Nanobody maturation against an actinobacterial YlxR domain-containing protein

The target is a YlxR domain-containing protein from Actinomycetes, and the binder is a nanobody.

Target sequence: MRTCLGCRERDSRSDLVRLVAIGPATVVVDERRSAPGRGGWLHPRQTCLELALRRGAVARALRLQPPVDTSAVVSRMAELVGAQHRPAGSER

Starting nanobody sequence: QVQLVESGGGLVRTGGSLRLSCAASGSISRFLFFKWYRQAPGLQREWIATIWINGIVNYASSVEGRFTGSRENEETVYLYLNNLEPEDTAVYYCEVLEYQYYKPYWGQGTQVTVSS

Computed backbone of the complex, before any changes:
């Protein structure tokens, strides 16, 4: 079980996306959940991504100083959200 | 600082089509996503589409199949409105989330009016 950085609800690791830093200011999705170091966890939902970003939770969880490049995370999340074919508002 | 300008609204008959555009300008030129909303008089603002940084588009069920979003470039997106009905009458708004500090910015909206 892990806590989502967006909605703050606990869920299974298999239902969450792991985020890791690959440098002092870059965050990516850890597809294999095997990368060393600190990780953050996020539901693959647009609302959770927005909450986590706007609250600074991604940078804070990974101990990074803003600004942080999250474009790779956002691109991957778009693919994951699209694969579910759900409206963004229904994921609350 | 960012300014958003929506355009392309107008008056159209039932069954017609429009193309809306949203153009961002200012000192910030990169955005994580563009979102389209609409608000009819007396109703809550309704999310209708998200156009992500990589060009993927997600739609609300109320417009899926009739509306198509696309990304022209990093600062401009379109929303194609097809098979319009009177219930689609609303002010259409664009919102962006800027890349660096995730600040949201909103446009002033463009009016779409669908007559019978």
């Amino acid at each position: 079980m892990r806590t989502c950085l967006g909605c703050r609800e606990r869920d299974s690791r298999s239902d969450l996306v792991r985020l890791v830093a690959i440098g002092p200011a870059t965050v990516v999705v850890d597809e294999r959940r095997s990368a060393p170091g600190r990780g953050g966890w996020l539901h693959p939902r647009q609302t959770c991504l927005e909450l986590a970003l706007r609250r600074g939770a991604v940078a804070r969880a990974l101990r990074l100083q803003p600004p942080v490049d999250t474009s790779a995370v956002v691109s991957r999340m778009a693919e994951l959200v699209g694969a579910q074919h759900r409206p963004a508002g229904s994921e609350r | 600082q960012v300014q958003l300008v929506e355009s392309g609204g107008g008056l159209v008959r039932t069954g017609g089509s429009l193309r809306l555009s949203c153009a961002a300008s200012g000192s910030i030129s990169r955005f994580l996503f563009f979102k389209w909303y609409r608000q009819a008089p007396g109703l809550q603002r309704e999310w209708i589409a998200t156009i992500w940084i990589n060009g993927i588009v997600n739609y609300a069920s109320s417009v899926e199949g009739r509306f198509t979003g696309s990304r022209e470039n990093e600062e401009t997106v379109y929303l194609y409105l097809n098979n319009l009905e009177p219930e689609d009458t609303a002010v259409y708004y664009c919102e962006v989330l800027e890349y660096q500090y995730y600040k949201p910015y909103w446009g002033q909206g463009t009016q779409v009016t669908v007559s019978s």

Every structure, contact and ranking below was computed by a prediction model; none was measured in an assay. Residues are numbered sequentially along each chain.

1. The first candidate carried Q100G + P104G, both in CDR3, the third binding loop of the nanobody. In the starting design, Q100 lay against the target's P67, and P104 rested on the target's R54. The complex between the target and the Q100G + P104G variant was predicted to bind more tightly than the starting design, so it became the current lead. Both glycines kept only marginal contact, G100 near P66, P67 and V68, and G104 near R54. Glycine has no side chain, so the gain may reflect a better fit of the loop rather than new contacts, but the two mutations were not separated.

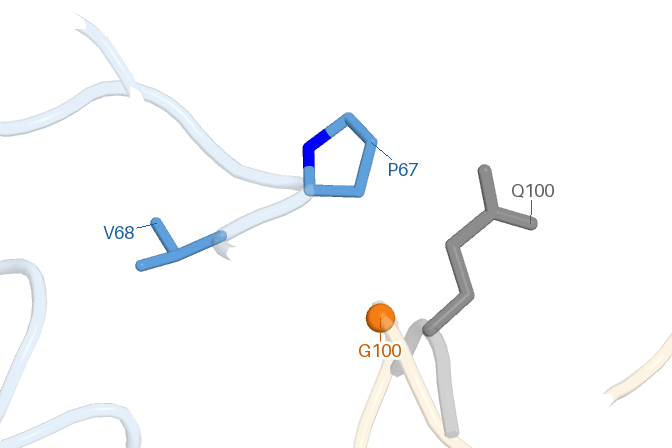
Close-up of Q100G, with the old side chain in gray, the new one in orange, and target residues P67 and V68 in blue. Here and below, any dashes link polar atoms that lie close in one sampled model; the text goes by what most predictions agree on, which may be fewer bonds.

2. The next candidate combined L32M in CDR1 with E95Q in CDR3. L32 sat against V74, on a target helix, while E95 formed a salt bridge with the target's R54. Against the target, the L32M + E95Q variant was predicted to perform far worse than the current lead, which stayed in place. The model gave no reliable placement for it, so its new contacts cannot be read. Glutamine is neutral and cannot form the salt bridge that E95 made, which may have contributed, though the pair leaves the blame unassigned.

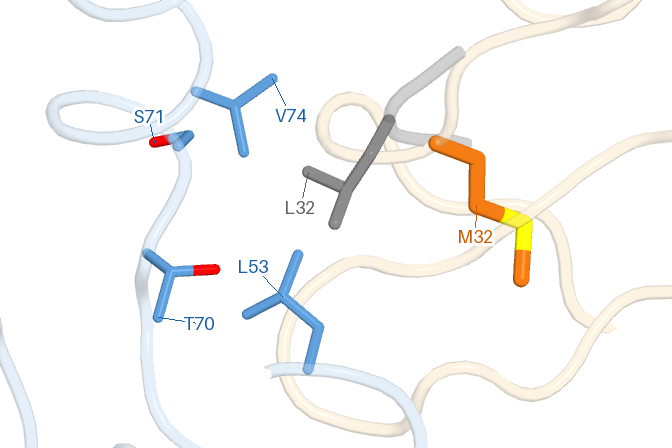
Close-up of L32M, laid onto the earlier design's pose, with target residues L53, T70, S71 and V74.

3. N54S changed a single CDR2 residue. N54 lay against the target's S75, and its side chain hydrogen-bonded to the S75 backbone. The interaction made by the N54S variant was predicted to lose a great deal of strength against the current lead, which was kept. No trustworthy pose emerged. Serine is also polar but shorter than asparagine, so it may have failed to reach the same partner.

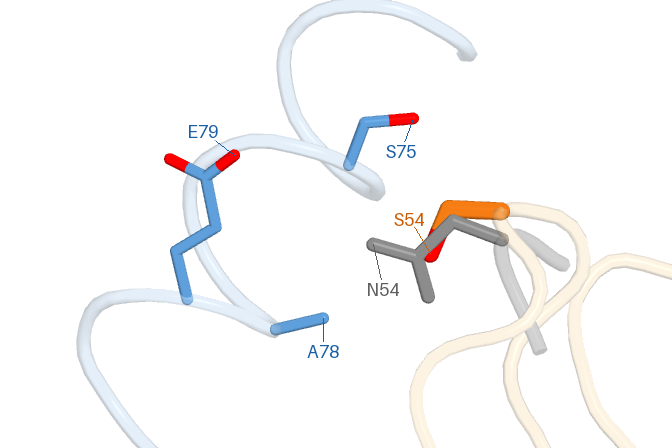
Close-up of N54S, with target residues S75, A78 and E79.

4. This candidate joined T50E in CDR2 to Y102L in CDR3. T50 contacted the target's Q46 and hydrogen-bonded to it. Y102 lay against L53 and made hydrogen bonds to T70 and to the backbone of V68. The complex between the target and the T50E + Y102L variant was predicted to bind far less tightly than the current lead, which did not change. The predicted placement was too uncertain to show what replaced those contacts. Leucine's side chain cannot hydrogen-bond as tyrosine's does, a likely cost at position 102, but T50E also brought in a negative charge, and the two effects cannot be told apart.

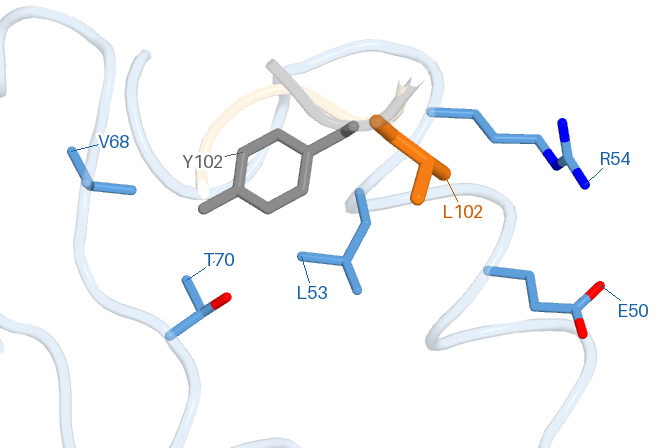
Close-up of Y102L, with target residues E50, L53, R54, V68 and T70.

5. L32F returned to the CDR1 position whose leucine rested against the target's V74, this time with no other mutation. Against the target, the L32F variant was predicted to perform far worse than the current lead, so L32 stayed. Again the model could not settle on a pose. Phenylalanine is nonpolar like leucine but bulkier, which suggests that greasiness alone was not enough here.

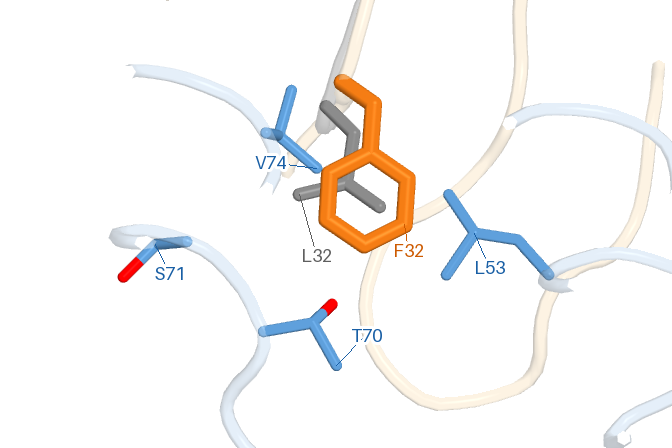
Close-up of L32F, with target residues L53, T70, S71 and V74.

6. L32Y put another aromatic residue at the same place, again replacing the leucine that touched V74. The interaction made by the L32Y variant was predicted to lose much of its strength against the current lead, and the mutation was dropped. Its binding position remained unresolved. Tyrosine adds both bulk and a polar hydroxyl, and either could have suited this spot poorly.

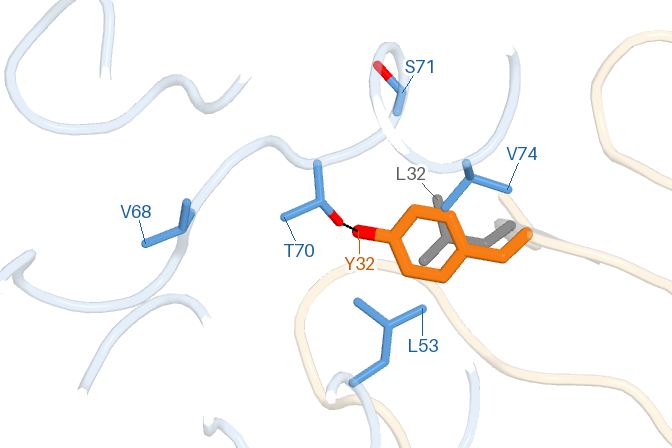
Close-up of L32Y, with target residues L53, V68, T70, S71 and V74.

7. G104I restored a side chain to CDR3 position 104, where the current lead's glycine made only slight contact with R54. The complex between the target and the G104I variant was predicted to bind less tightly than the current lead, and G104 was retained. I104 did lie against R54, but E95 lost its salt bridge with that arginine and L97 lost its contact with it. The bulky isoleucine may have displaced these neighbors, costing more than it gained.

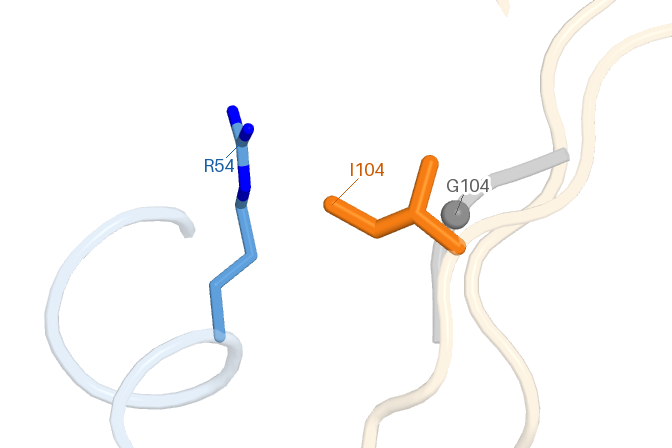
Close-up of G104I, with target residue R54.

8. N54Q + Y102V changed CDR2 and CDR3 together. N54 held the S75 backbone through its side chain, and Y102 touched L53 while hydrogen-bonding to T70 and the V68 backbone. Against the target, the N54Q + Y102V variant was predicted to perform far worse than the current lead, which carried on. There was no dependable pose to examine. Valine's side chain cannot hydrogen-bond, which probably hurt at 102, while the share due to the longer glutamine is unknown.

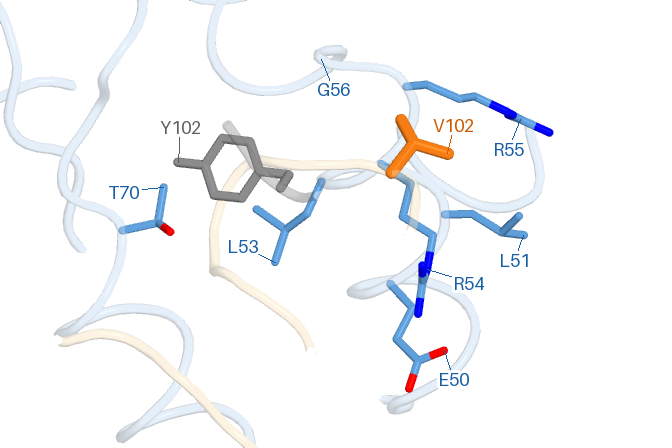
Close-up of Y102V, laid onto the earlier design's pose, with target residues E50, L51, L53, R54, R55, G56 and T70.

9. G104D placed an acidic residue where G104 had only grazed the target's R54. The interaction made by the G104D variant was predicted to lose strength against the current lead, so glycine remained. D104 formed the salt bridge with R54 that its charge would suggest, and the binder's K35 now stood close to the same arginine, positive near positive. That repulsion may have offset some of the benefit, but the contacts do not fully explain the drop.

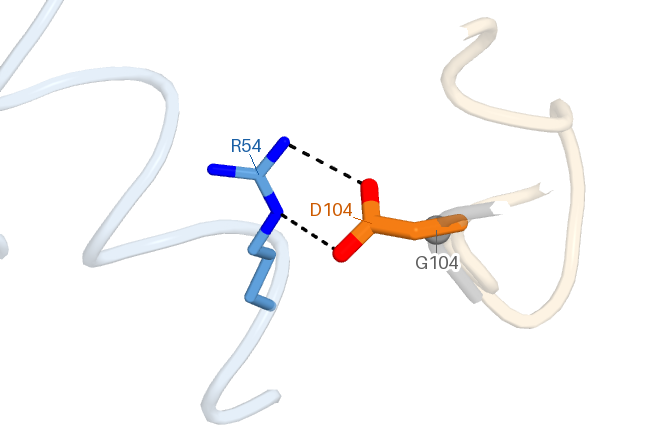
Close-up of G104D, with target residue R54.

10. L32V tested a smaller nonpolar side chain in CDR1, again in place of the leucine against V74. The complex between the target and the L32V variant was predicted to bind far less tightly than the current lead, which was unchanged. Here a pose was available. V32 still touched V74, but in CDR2 W52 lost M77, I53 lost V74, and N54 lost its hydrogen bond to the S75 backbone. Valine is smaller than leucine, so it may have supported the surrounding contacts less well.

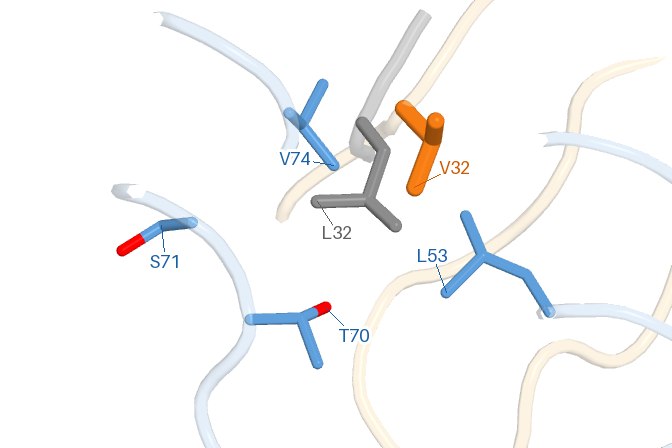
Close-up of L32V, with target residues L53, T70, S71 and V74.

11. W52L altered the CDR2 residue with the broadest reach, a tryptophan touching Q46, L49, V74, M77, A78 and V81 on the target's helices. Against the target, the W52L variant was predicted to perform far worse than the current lead, and W52 was kept. The model offered no firm pose. Leucine is nonpolar but much smaller, and probably could not cover the same surface.

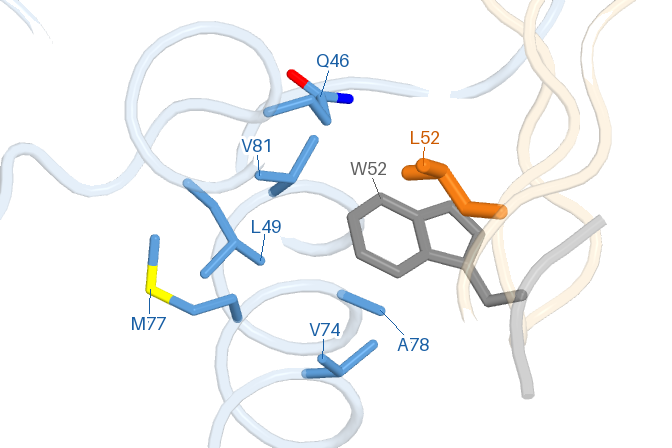
Close-up of W52L, with target residues Q46, L49, V74, M77, A78 and V81.

12. Y102H changed only CDR3 position 102, where tyrosine touched L53 and hydrogen-bonded to T70 and the V68 backbone. The interaction made by the Y102H variant was predicted to gain strength over the current lead, and it became the new one. H102 touched L53 and T70 and kept a hydrogen bond to T70. The bond to V68 was replaced by one between the backbones of G100 and V68; L32 also reached S71, while W52 lost M77. Histidine is smaller than tyrosine yet still aromatic and polar, a combination that may suit this mixed site.

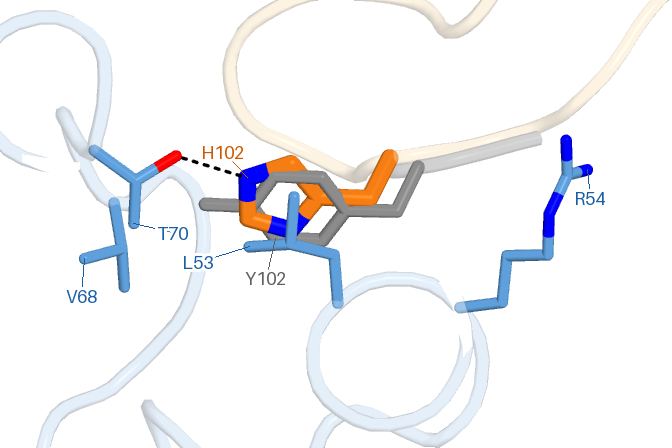
Close-up of Y102H, with target residues L53, R54, V68 and T70.

13. E95K reversed the charge of the CDR3 residue that formed a salt bridge with R54. The complex between the target and the E95K variant was predicted to bind more tightly than the current lead, and it took over that role. K95 paired instead with the target's E50, although it also sat near the like-charged R54, and K35 lost its packing against E50. Opposite charges explain the new pairing, but the contacts alone do not show why it outranked the old one.

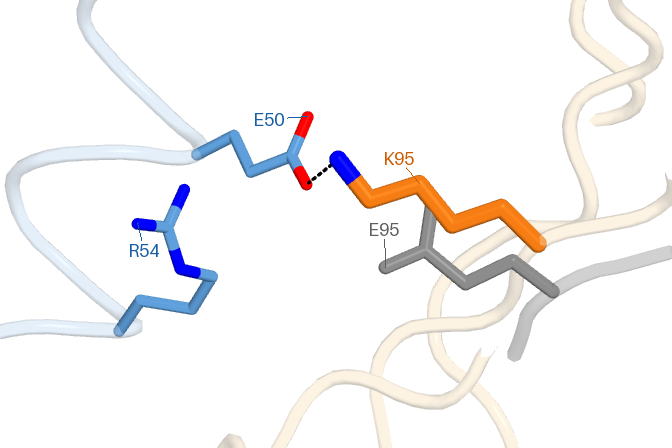
Close-up of E95K, with target residues E50 and R54.

14. L32W + H102F paired CDR1 with CDR3. L32 now touched S71 and V74, while H102 contacted L53 and T70 and hydrogen-bonded to T70. Against the target, the L32W + H102F variant was predicted to perform far worse than the current lead, which held its place. No usable pose resulted. Phenylalanine keeps the aromatic ring but its side chain cannot hydrogen-bond, a plausible loss, though the much larger W32 could equally be responsible.

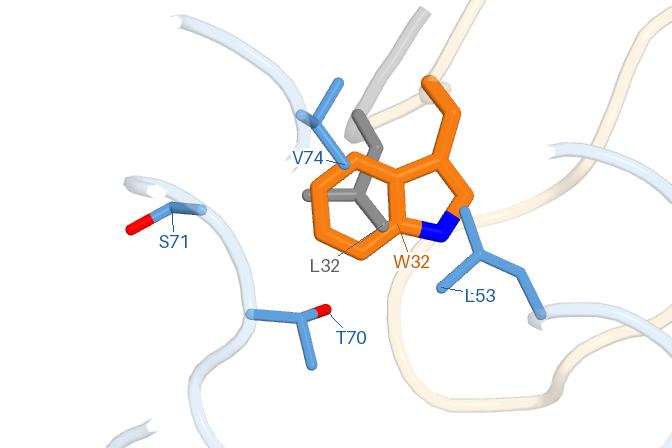
Close-up of L32W, with target residues L53, T70, S71 and V74.

15. W52F + G100F joined CDR2 and CDR3. W52 covered Q46, L49, V74 and A78, and G100 shared a backbone-to-backbone hydrogen bond with V68. The interaction made by the W52F + G100F variant was predicted to lose much of its strength against the current lead, which was kept. The new arrangement could not be modeled with confidence. Phenylalanine is smaller than tryptophan at 52 and far larger than glycine at 100, so either change might have done the damage.

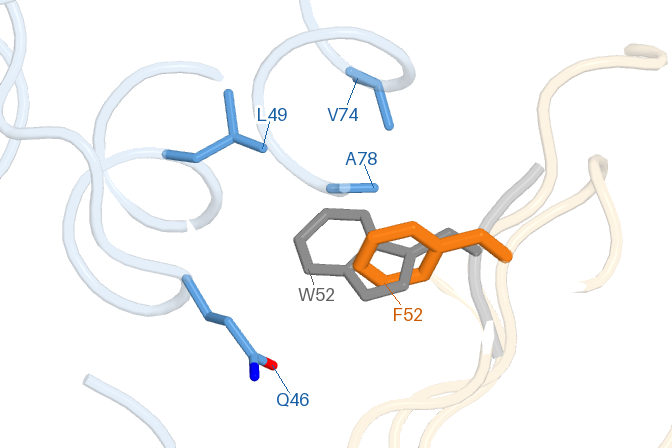
Close-up of W52F, laid onto the earlier design's pose, with target residues Q46, L49, V74 and A78.

16. I56K + Y99Q changed the edge of CDR2 and the middle of CDR3. I56 lay against A78 and E79, while Y99 touched D69 and S71 and hydrogen-bonded to D69. The complex between the target and the I56K + Y99Q variant was predicted to bind less tightly than the current lead, which was retained. K56 touched A78 and G82, and Q99 hydrogen-bonded to D69, T70 and the T70 backbone. W52 gained V81 and I53 gained S75, while N54 lost its packing against S75. These contacts do not explain the decline, and the pair leaves its source open.

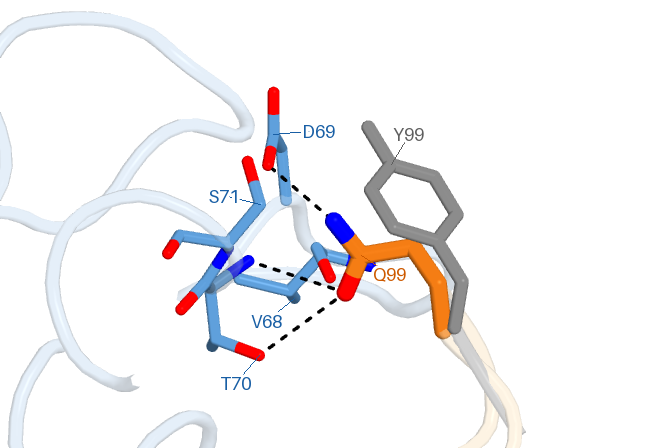
Close-up of Y99Q, with target residues V68, D69, T70 and S71.

The overall best was therefore the E95K candidate, which carried Q100G, P104G, Y102H and E95K together. It was predicted to bind far more tightly than the starting design.

Final nanobody sequence: QVQLVESGGGLVRTGGSLRLSCAASGSISRFLFFKWYRQAPGLQREWIATIWINGIVNYASSVEGRFTGSRENEETVYLYLNNLEPEDTAVYYCKVLEYGYHKGYWGQGTQVTVSS

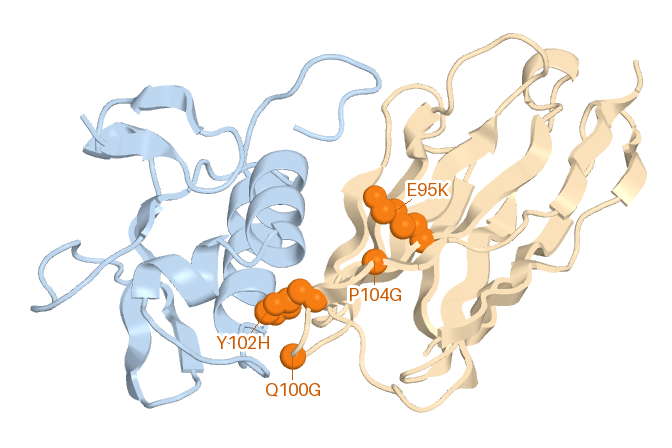
The whole final complex, with the target in pale blue, the binder in pale orange, and the side chains that differ from the start as orange spheres.

What this target wants from a binder, as far as the predictions go, is a close nonpolar fit on its helices and well-placed polar groups beside its loops. At 32 they favor leucine: F, Y and V each fell far behind alone, as did M and W in pairs. At 52 they favor tryptophan, whose broad surface leucine could not replace; phenylalanine also failed, but alongside G100F. At 54 they favor asparagine, which holds the S75 backbone; serine failed alone and glutamine in a pair.

At 102 the best choice was a side chain both aromatic and polar. Histidine outranked tyrosine, while L, V and F all failed in company with other mutations. At 95, lysine facing E50 outranked glutamate facing R54; neutral glutamine was tried only in a losing pair. Glycine at 104 outranked both isoleucine and aspartate, so added contact with R54 was no guarantee of improvement. Glycine at 100 is favored less certainly, since it arrived with P104G and its replacement by phenylalanine came with W52F.

The predictions therefore advise against resizing L32, shrinking W52, or removing hydrogen-bonding ability at 102. T50, I56 and Y99 are best left alone for now, because their replacements were tested only in pairs.